Residue replacements in a minibinder against a DUF922 protease

Target, a DUF922 domain-containing Zn-dependent protease from Magnetospirillum aberrantis: MTSDRRHAGLTQAKTHFTVRPTLAFAKLSDGTICAKVRDVEAKWEMTMLQVDVAVEYGKGSCPYTEILRHENEHVSIAQRNFREAEQSLKRDLTALAARVRPFAVSRNDMQRAAKEMAERFMAAAEPALEKYRRDTRRANAAIDTPESYRAVSARCKDW

Starting binder, 63 residues: MIEFEKAEEIDPITGKIHINIRNPEDEKLKKKKKFTIAGVIFDEDDVEYVKFEKSKKSIEKFS

Backbone model:
């Protein structure tokens, strides 16, 4: 085992998912208040995607270049899975929006109904968010193996 | 303690995706300021709206 590349580079990926349903309430002729989902707005953001290299590897050196090449594989994996999650999010949120039927609510419960609806839409998004995390961890673990680190080390004579 | 220095930062603005899902029943009535609930059409002035937001953040780190 020729090197411990776990400590040579670091890639950090941060995401932020936000979902905001808007409920519409109207009073029917019999005095009943009826609610419906008017729309759902959501944001799926990669708020940080950053590569760091340990300071002991000088910019312009072979080790620096090869460490950066490896870390950029992590970047590519995160970007791919982030893009794939968008389609799952659109599908799953749309499906829930279509399933929610108009419902009766008391005037005192309108705020609670909106909060509970936001919780339902977050729950509908959770499978896509979990798949993003799982697929990213799995793909990245596949390139963070002793075999992979040996291949990286072999590309430079001095480390 | 290993010290690290930033080598690259990918522009976060390219990772912003907005998703907007509107109720299709109301899309045709939007310009007329009308809204439908349970098959009954209302003026938008007679409709009250409430929004609520939920969010989730995550961080993944790799070597």
């Amino acid at each position: 085992m020729t090197s411990d590349r776990r400590h040579a580079g670091l890639t950090q990926a941060k995401t932020h998912f936000t979902v905001r349903p808007t409920l519409a309430f109207a009073k029917l002729s019999d005095g009943t208040i009826c609610a419906k989902v008017r729309d759902v707005e959501a944001k799926w953001e990669m708020t940080m995607l950053q590569v760091d290299v340990a300071v002991e590897y000088g910019k312009g050196s072979c080790p620096y270049t090869e460490i950066l090449r490896h870390e950029n594989e992590h970047v590519s994996i995160a970007q791919r899975n982030f893009r794939e999650a968008e389609q799952s999010l659109k599908r799953d949120l749309t499906a829930l929006a279509a399933r929610v039927r108009p419902f009766a609510v008391s005037r005192n419960d309108m705020q609670r109904a909106a909060k509970e609806m936001a919780e339902r839409f977050m729950a509908a998004a959770e499978p896509a968010l979990e798949k993003y995390r799982r697929d990213t961890r799995r793909a990245n673990a596949a390139i963070d193996t002793p075999e992979s680190y040996r291949a990286v080390s072999a590309r430079c004579k001095d480390w | 303690m290993i010290e690290f220095e930033k080598a690259e930062e990918i522009d976060p603005i390219t990772g912003k995706i907005h998703i907007n899902i509107r109720n299709p029943e109301d899309e045709k009535l939007k310009k007329k300021k009308k809204f439908t609930i349970a098959g009954v059409i209302f003026d938008e002035d007679d409709v009250e709206y409430v929004k609520f937001e939920k969010s989730k953040k995550s961080i993944e780190k790799f070597s």

The site is an extended set of target strands and the helices beside them. The binder's first strand and adjoining loops pair with target Leu49 to Val55, its second strand and preceding loop with Val40 to Met46, and its long final strand with Thr11 to Phe25. All structures and binding effects described here come from computational prediction, not from measurement.

1. The variant carrying E3Q, F52H and E53H has about the same predicted affinity as the starting design, which remains the running best. Binder Gln3 keeps its hold on target Val55. In the final strand, His52 still meets target Ala114, Lys115 and Ala118 but loses the backbone hydrogen bond to Pro21, while His53 stays against target Thr18 and Arg20.

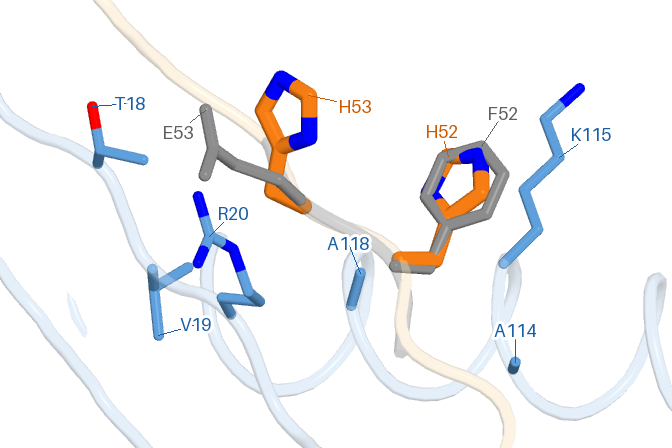
F52H and E53H near target Thr18, Arg20, Ala114, Lys115 and Ala118, with old side chains gray, new ones orange and target residues blue. Only one of the repeated predictions is pictured each time, with dashes for its possible hydrogen bonds; the text goes by what most predictions agree on, which may be fewer bonds.

2. I10Y leaves predicted affinity essentially unchanged and is not kept. The loop tyrosine preserves isoleucine's contacts with target Leu49 and Val75 and adds a hydrogen bond to Asn72. Nearby pairing shifts: binder Ile13 replaces Gly15 opposite target Met46, and binder Ile17 loses its backbone bond to target Trp44. Gains and losses may cancel.

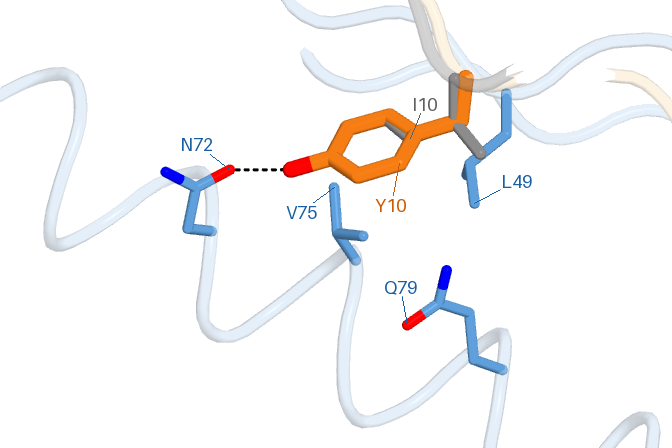
I10Y beside target Leu49, Asn72 and Val75.

3. With K56F, the design is expected to be a stronger binder, and it becomes the running best. Lys56, in the final strand, lies against target Met122 and forms a salt bridge with Glu126. Phenylalanine gives up that bridge, keeps Met122 and the backbone bond to target Phe17, and reaches Leu129 and Arg133. Covering this largely nonpolar helical patch with a ring is probably worth more than the ion pair.

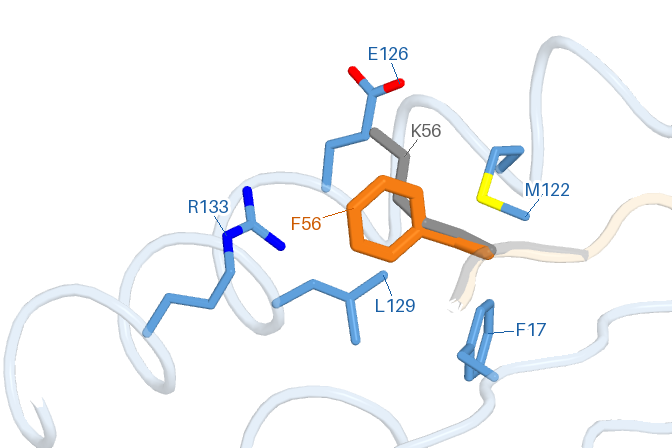
K56F among target Phe17, Met122, Glu126, Leu129 and Arg133.

4. Predicted affinity is lower after E5K, so the running best stands. This first-strand position retains its backbone bond to target Val53, and lysine adds contact with Val55. Farther away, binder Ile17 comes off target Trp44 and Phe82 as the pairing slips. That loss may be the cost, though its link to the charge reversal is unclear.

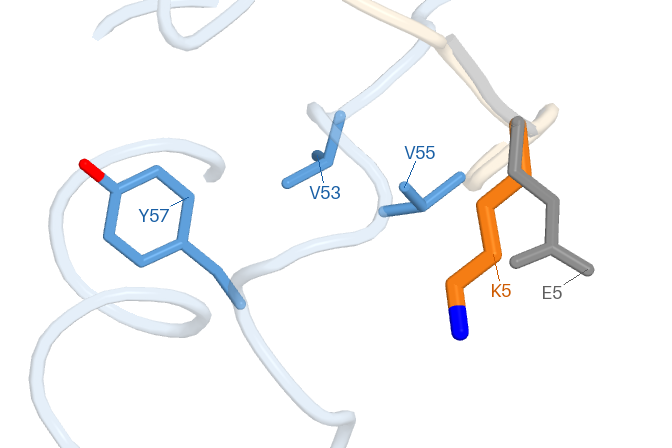
E5K near target Val53, Val55 and Tyr57.

5. The I2N variant is expected to be a weaker binder and is set aside. Ile2, in the binder's N-terminal loop, rests on target His7, whereas asparagine only grazes His7, Ala54 and Glu56. The smaller, polar side chain seems a poorer cover for the histidine ring.

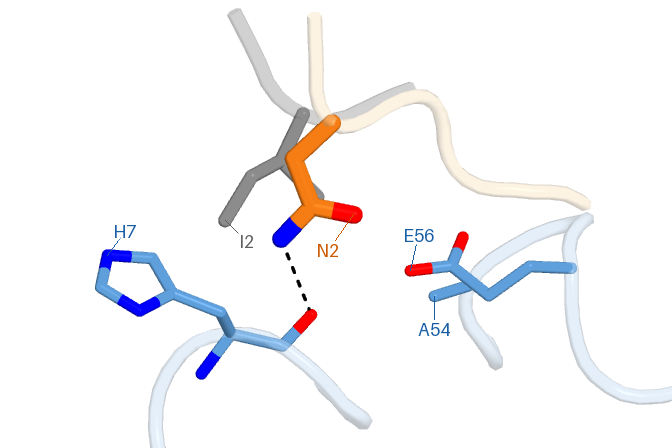
I2N near target His7, Ala54 and Glu56.

6. E3Y also lowers predicted affinity and is dropped. Tyrosine makes the same backbone bond and side-chain contact with target Val55 as glutamate, so the ring finds no new partner. Binder Ile17 loses contact with target Trp44, but the local contacts do not explain the result.

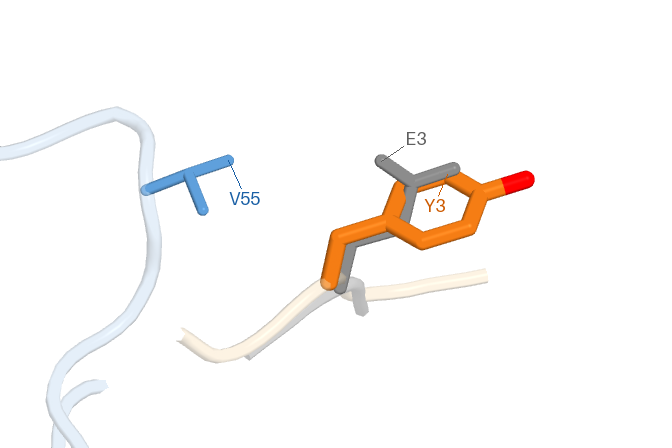
E3Y beside target Val55.

7. Together, V47Y, E48K and K51E give a much lower predicted affinity, and none is carried forward. Binder position 47 moves from target Ala24 to Ala26. Lys48 keeps the backbone bond to target Phe25 but loses glutamate's salt bridge with Arg107 and contact with Met110. Glu51, by contrast, turns a like-charge approach to target Arg20 into a salt bridge and hydrogen-bonds to Thr22. A positive charge near Arg107 is a plausible liability, although no replacement is isolated.

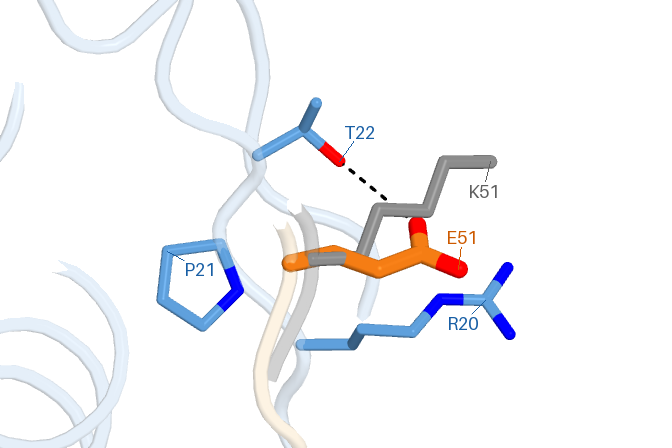
K51E beside target Arg20, Pro21 and Thr22.

8. The variant with I13H, K16Q and I19A is expected to be a far weaker binder and is discarded. It cannot be placed reliably on the target, so only the old contacts are informative. Binder Ile13 and Lys16 contribute little, while Ile19, in the second strand, fits against target Ala42, Leu89 and Lys90. Shortening it to alanine could leave a gap, but the other replacements may share the blame.

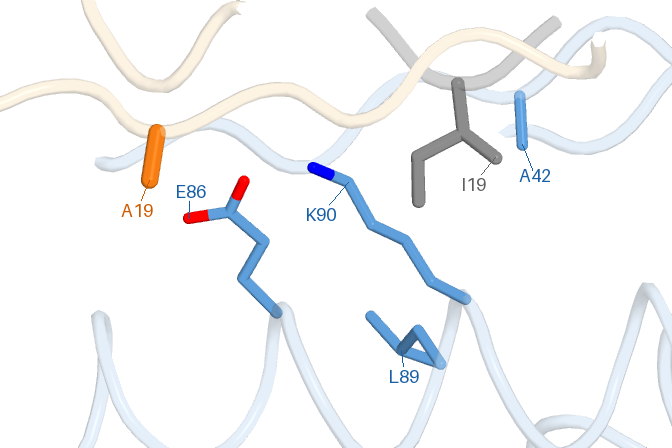
I19A near target Ala42, Leu89 and Lys90, with the variant overlaid on the earlier design's pose.

9. K6M alone sharply lowers predicted affinity and is not adopted. Lys6, in the first strand, touches target Gln50, and the methionine variant has no dependable bound arrangement. Methionine keeps a long side chain but removes the charge. The modest original contact does not account for so large an effect.

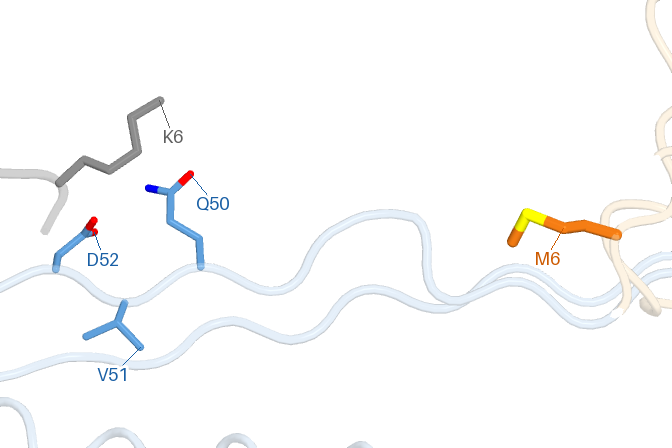
K6M near target Gln50, Val51 and Asp52, superposed on the earlier design's pose.

10. Predicted affinity is far lower with E53K, K57R and S58A, and the running best is retained. How this variant docks is uncertain. In the running best, binder Glu53 lies against target Thr18 and Arg20, Lys57 against target His16, and Ser58 hydrogen-bonds to target Thr15. A positive charge beside Arg20 and loss of the serine hydroxyl could each be harmful.

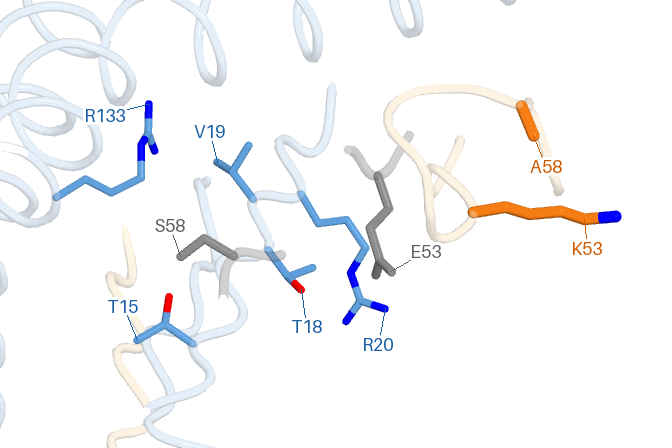
S58A and E53K near target Thr15, Thr18 and Arg20, overlaid on the earlier design's pose.

11. Combining K6Y, K16P and E48K gives a design expected to be a much weaker binder, and it is dropped. No trustworthy complex emerges. The binder gives up Lys6, which touches target Gln50, and Glu48, which pairs with target Arg107, while proline removes a backbone NH from its second strand. Any of these could contribute.

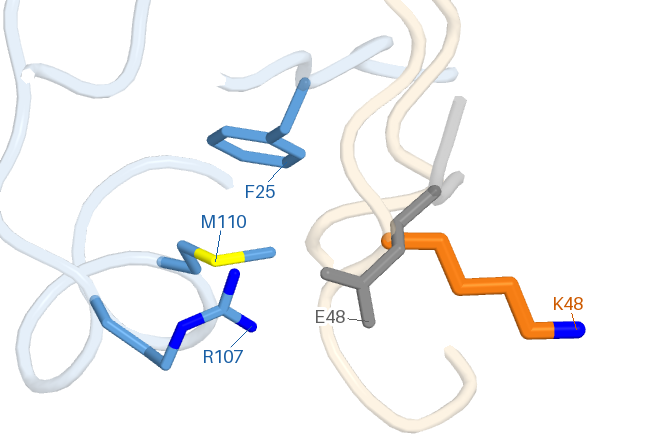
E48K near target Phe25, Arg107 and Met110, placed on the earlier design's pose.

12. K16E, F35W and K54P lower predicted affinity greatly and are not kept. The binding mode is again unresolved. Binder Phe35 normally sits against target Ala24, Lys36 and Arg38, where tryptophan may be too bulky. Binder Lys54 pairs with the backbone of target Val19 and meets Ala118, Glu119 and Met122. Proline there would probably disrupt the strand, though its effect is not separated from the others.

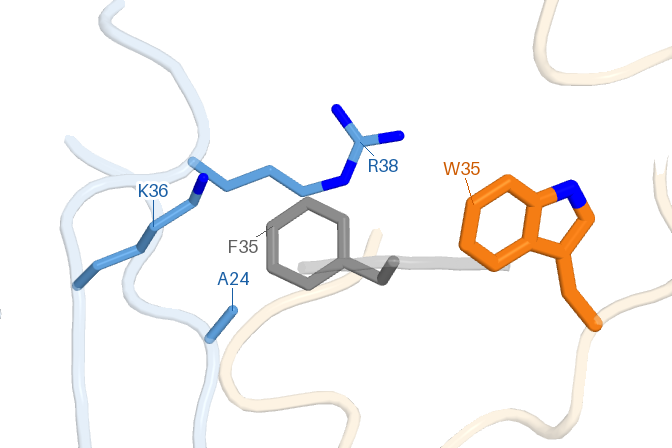
F35W near target Ala24, Lys36 and Arg38, superposed on the earlier design's pose.

13. The E48L variant is expected to be a weaker binder, leaving the running best in place. Leucine retains the backbone bond to target Phe25 and contact with Met110 but cannot pair with Arg107. Binder Ile17 also leaves target Trp44 and Phe82. Together with the E48K variants, this suggests that position 48 favors an acid.

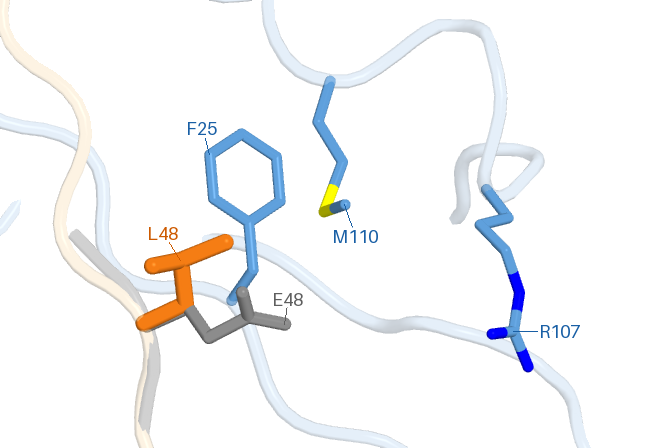
E48L beside target Phe25, Arg107 and Met110.

14. With I13E, K51E and F52N, predicted affinity is higher, and all three enter the running best. Binder position 13 has no stable target contact before or after. Asn52 preserves phenylalanine's backbone bond to target Pro21 and its contacts with Ala114, Lys115 and Ala118. Glu51 replaces a lysine close to target Arg20 with a salt bridge and adds a hydrogen bond to Thr22. This charge match is the likeliest explanation, but it is not isolated, and variant 7 shows that it does not guarantee a gain.

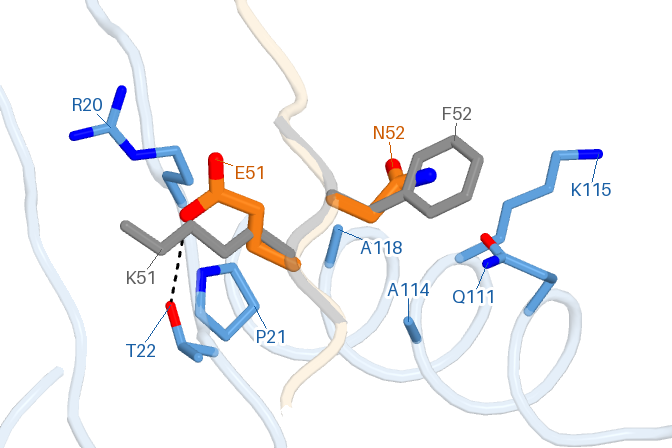
F52N and K51E near target Arg20, Pro21, Thr22, Ala114, Lys115 and Ala118.

15. K57R makes no appreciable difference to predicted affinity and is not carried forward. Arginine stays against target His16, as lysine does, and adds a hydrogen bond to it. Its tolerance here points to E53K or S58A as the problem in variant 10, although the background differs.

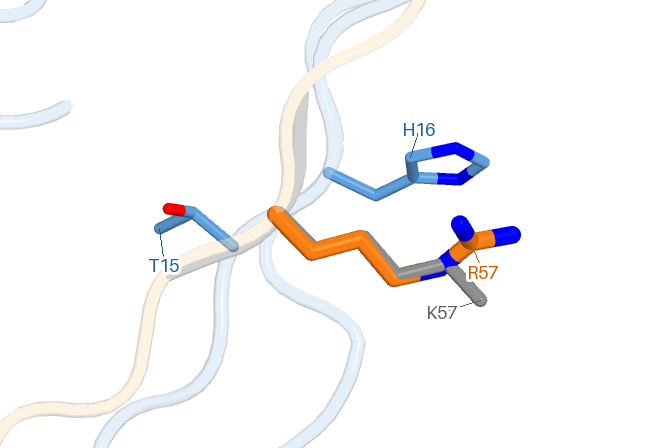
K57R beside target Thr15 and His16.

16. The variant with I10Y, G15A and V40E has lower predicted affinity and is not adopted. Binder Tyr10 again hydrogen-bonds to target Asn72, and binder Glu40 keeps valine's contact with target Leu28 while adding hydrogen bonds to Ser29. Position 15 switches its backbone partner from target Met46 to Trp44, and binder Glu13 engages target Met46, Phe82 and Arg83. Binder Ile17 loses Trp44 and Phe82, which may outweigh these additions.

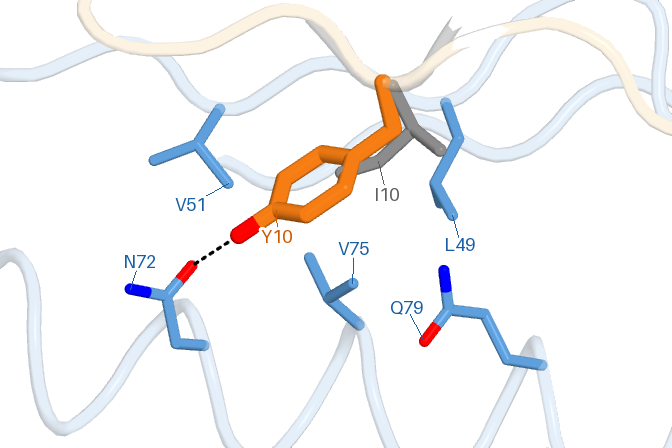
I10Y near target Leu49, Asn72 and Val75.

The best design overall is variant 14, which carries I13E, K51E, F52N and K56F. It has a confidently modelled interface and is expected to be a stronger binder than the starting design.

Final sequence: MIEFEKAEEIDPETGKIHINIRNPEDEKLKKKKKFTIAGVIFDEDDVEYVENEKSFKSIEKFS

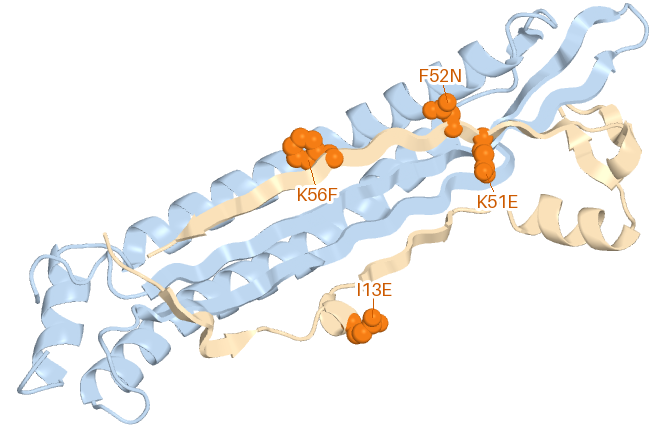
The final complex, with the target pale blue, the binder pale orange and side chains that differ from the start shown as orange spheres.

Against this target, the predictions favor continuous backbone pairing along its strands, supported by nonpolar side chains: binder Ile2 and Phe4 at target His7, Ile17 at Trp44 and Phe82, and Ile19 and Ile21 against the helix bearing Lys90 and Leu93. The clearest single gain is phenylalanine at binder position 56, against target Met122, Leu129 and Arg133. Acids appear to suit binder positions 51 and 53, beside target Arg20, and position 48, although its bridge to Arg107 is absent from the final model. Binder position 52 tolerates polar residues, and position 57 takes lysine or arginine.

The predictions also favor keeping binder Glu5 and Lys6 and avoiding tyrosine at position 3. Lysine at 48 or 53, proline within paired strands and alanine at 19 or 58 warrant caution, though they appear only in combinations. Added hydrogen bonds do not reliably help, and every variant in which binder Ile17 is seen to lose side-chain contact with target Trp44 has lower predicted affinity.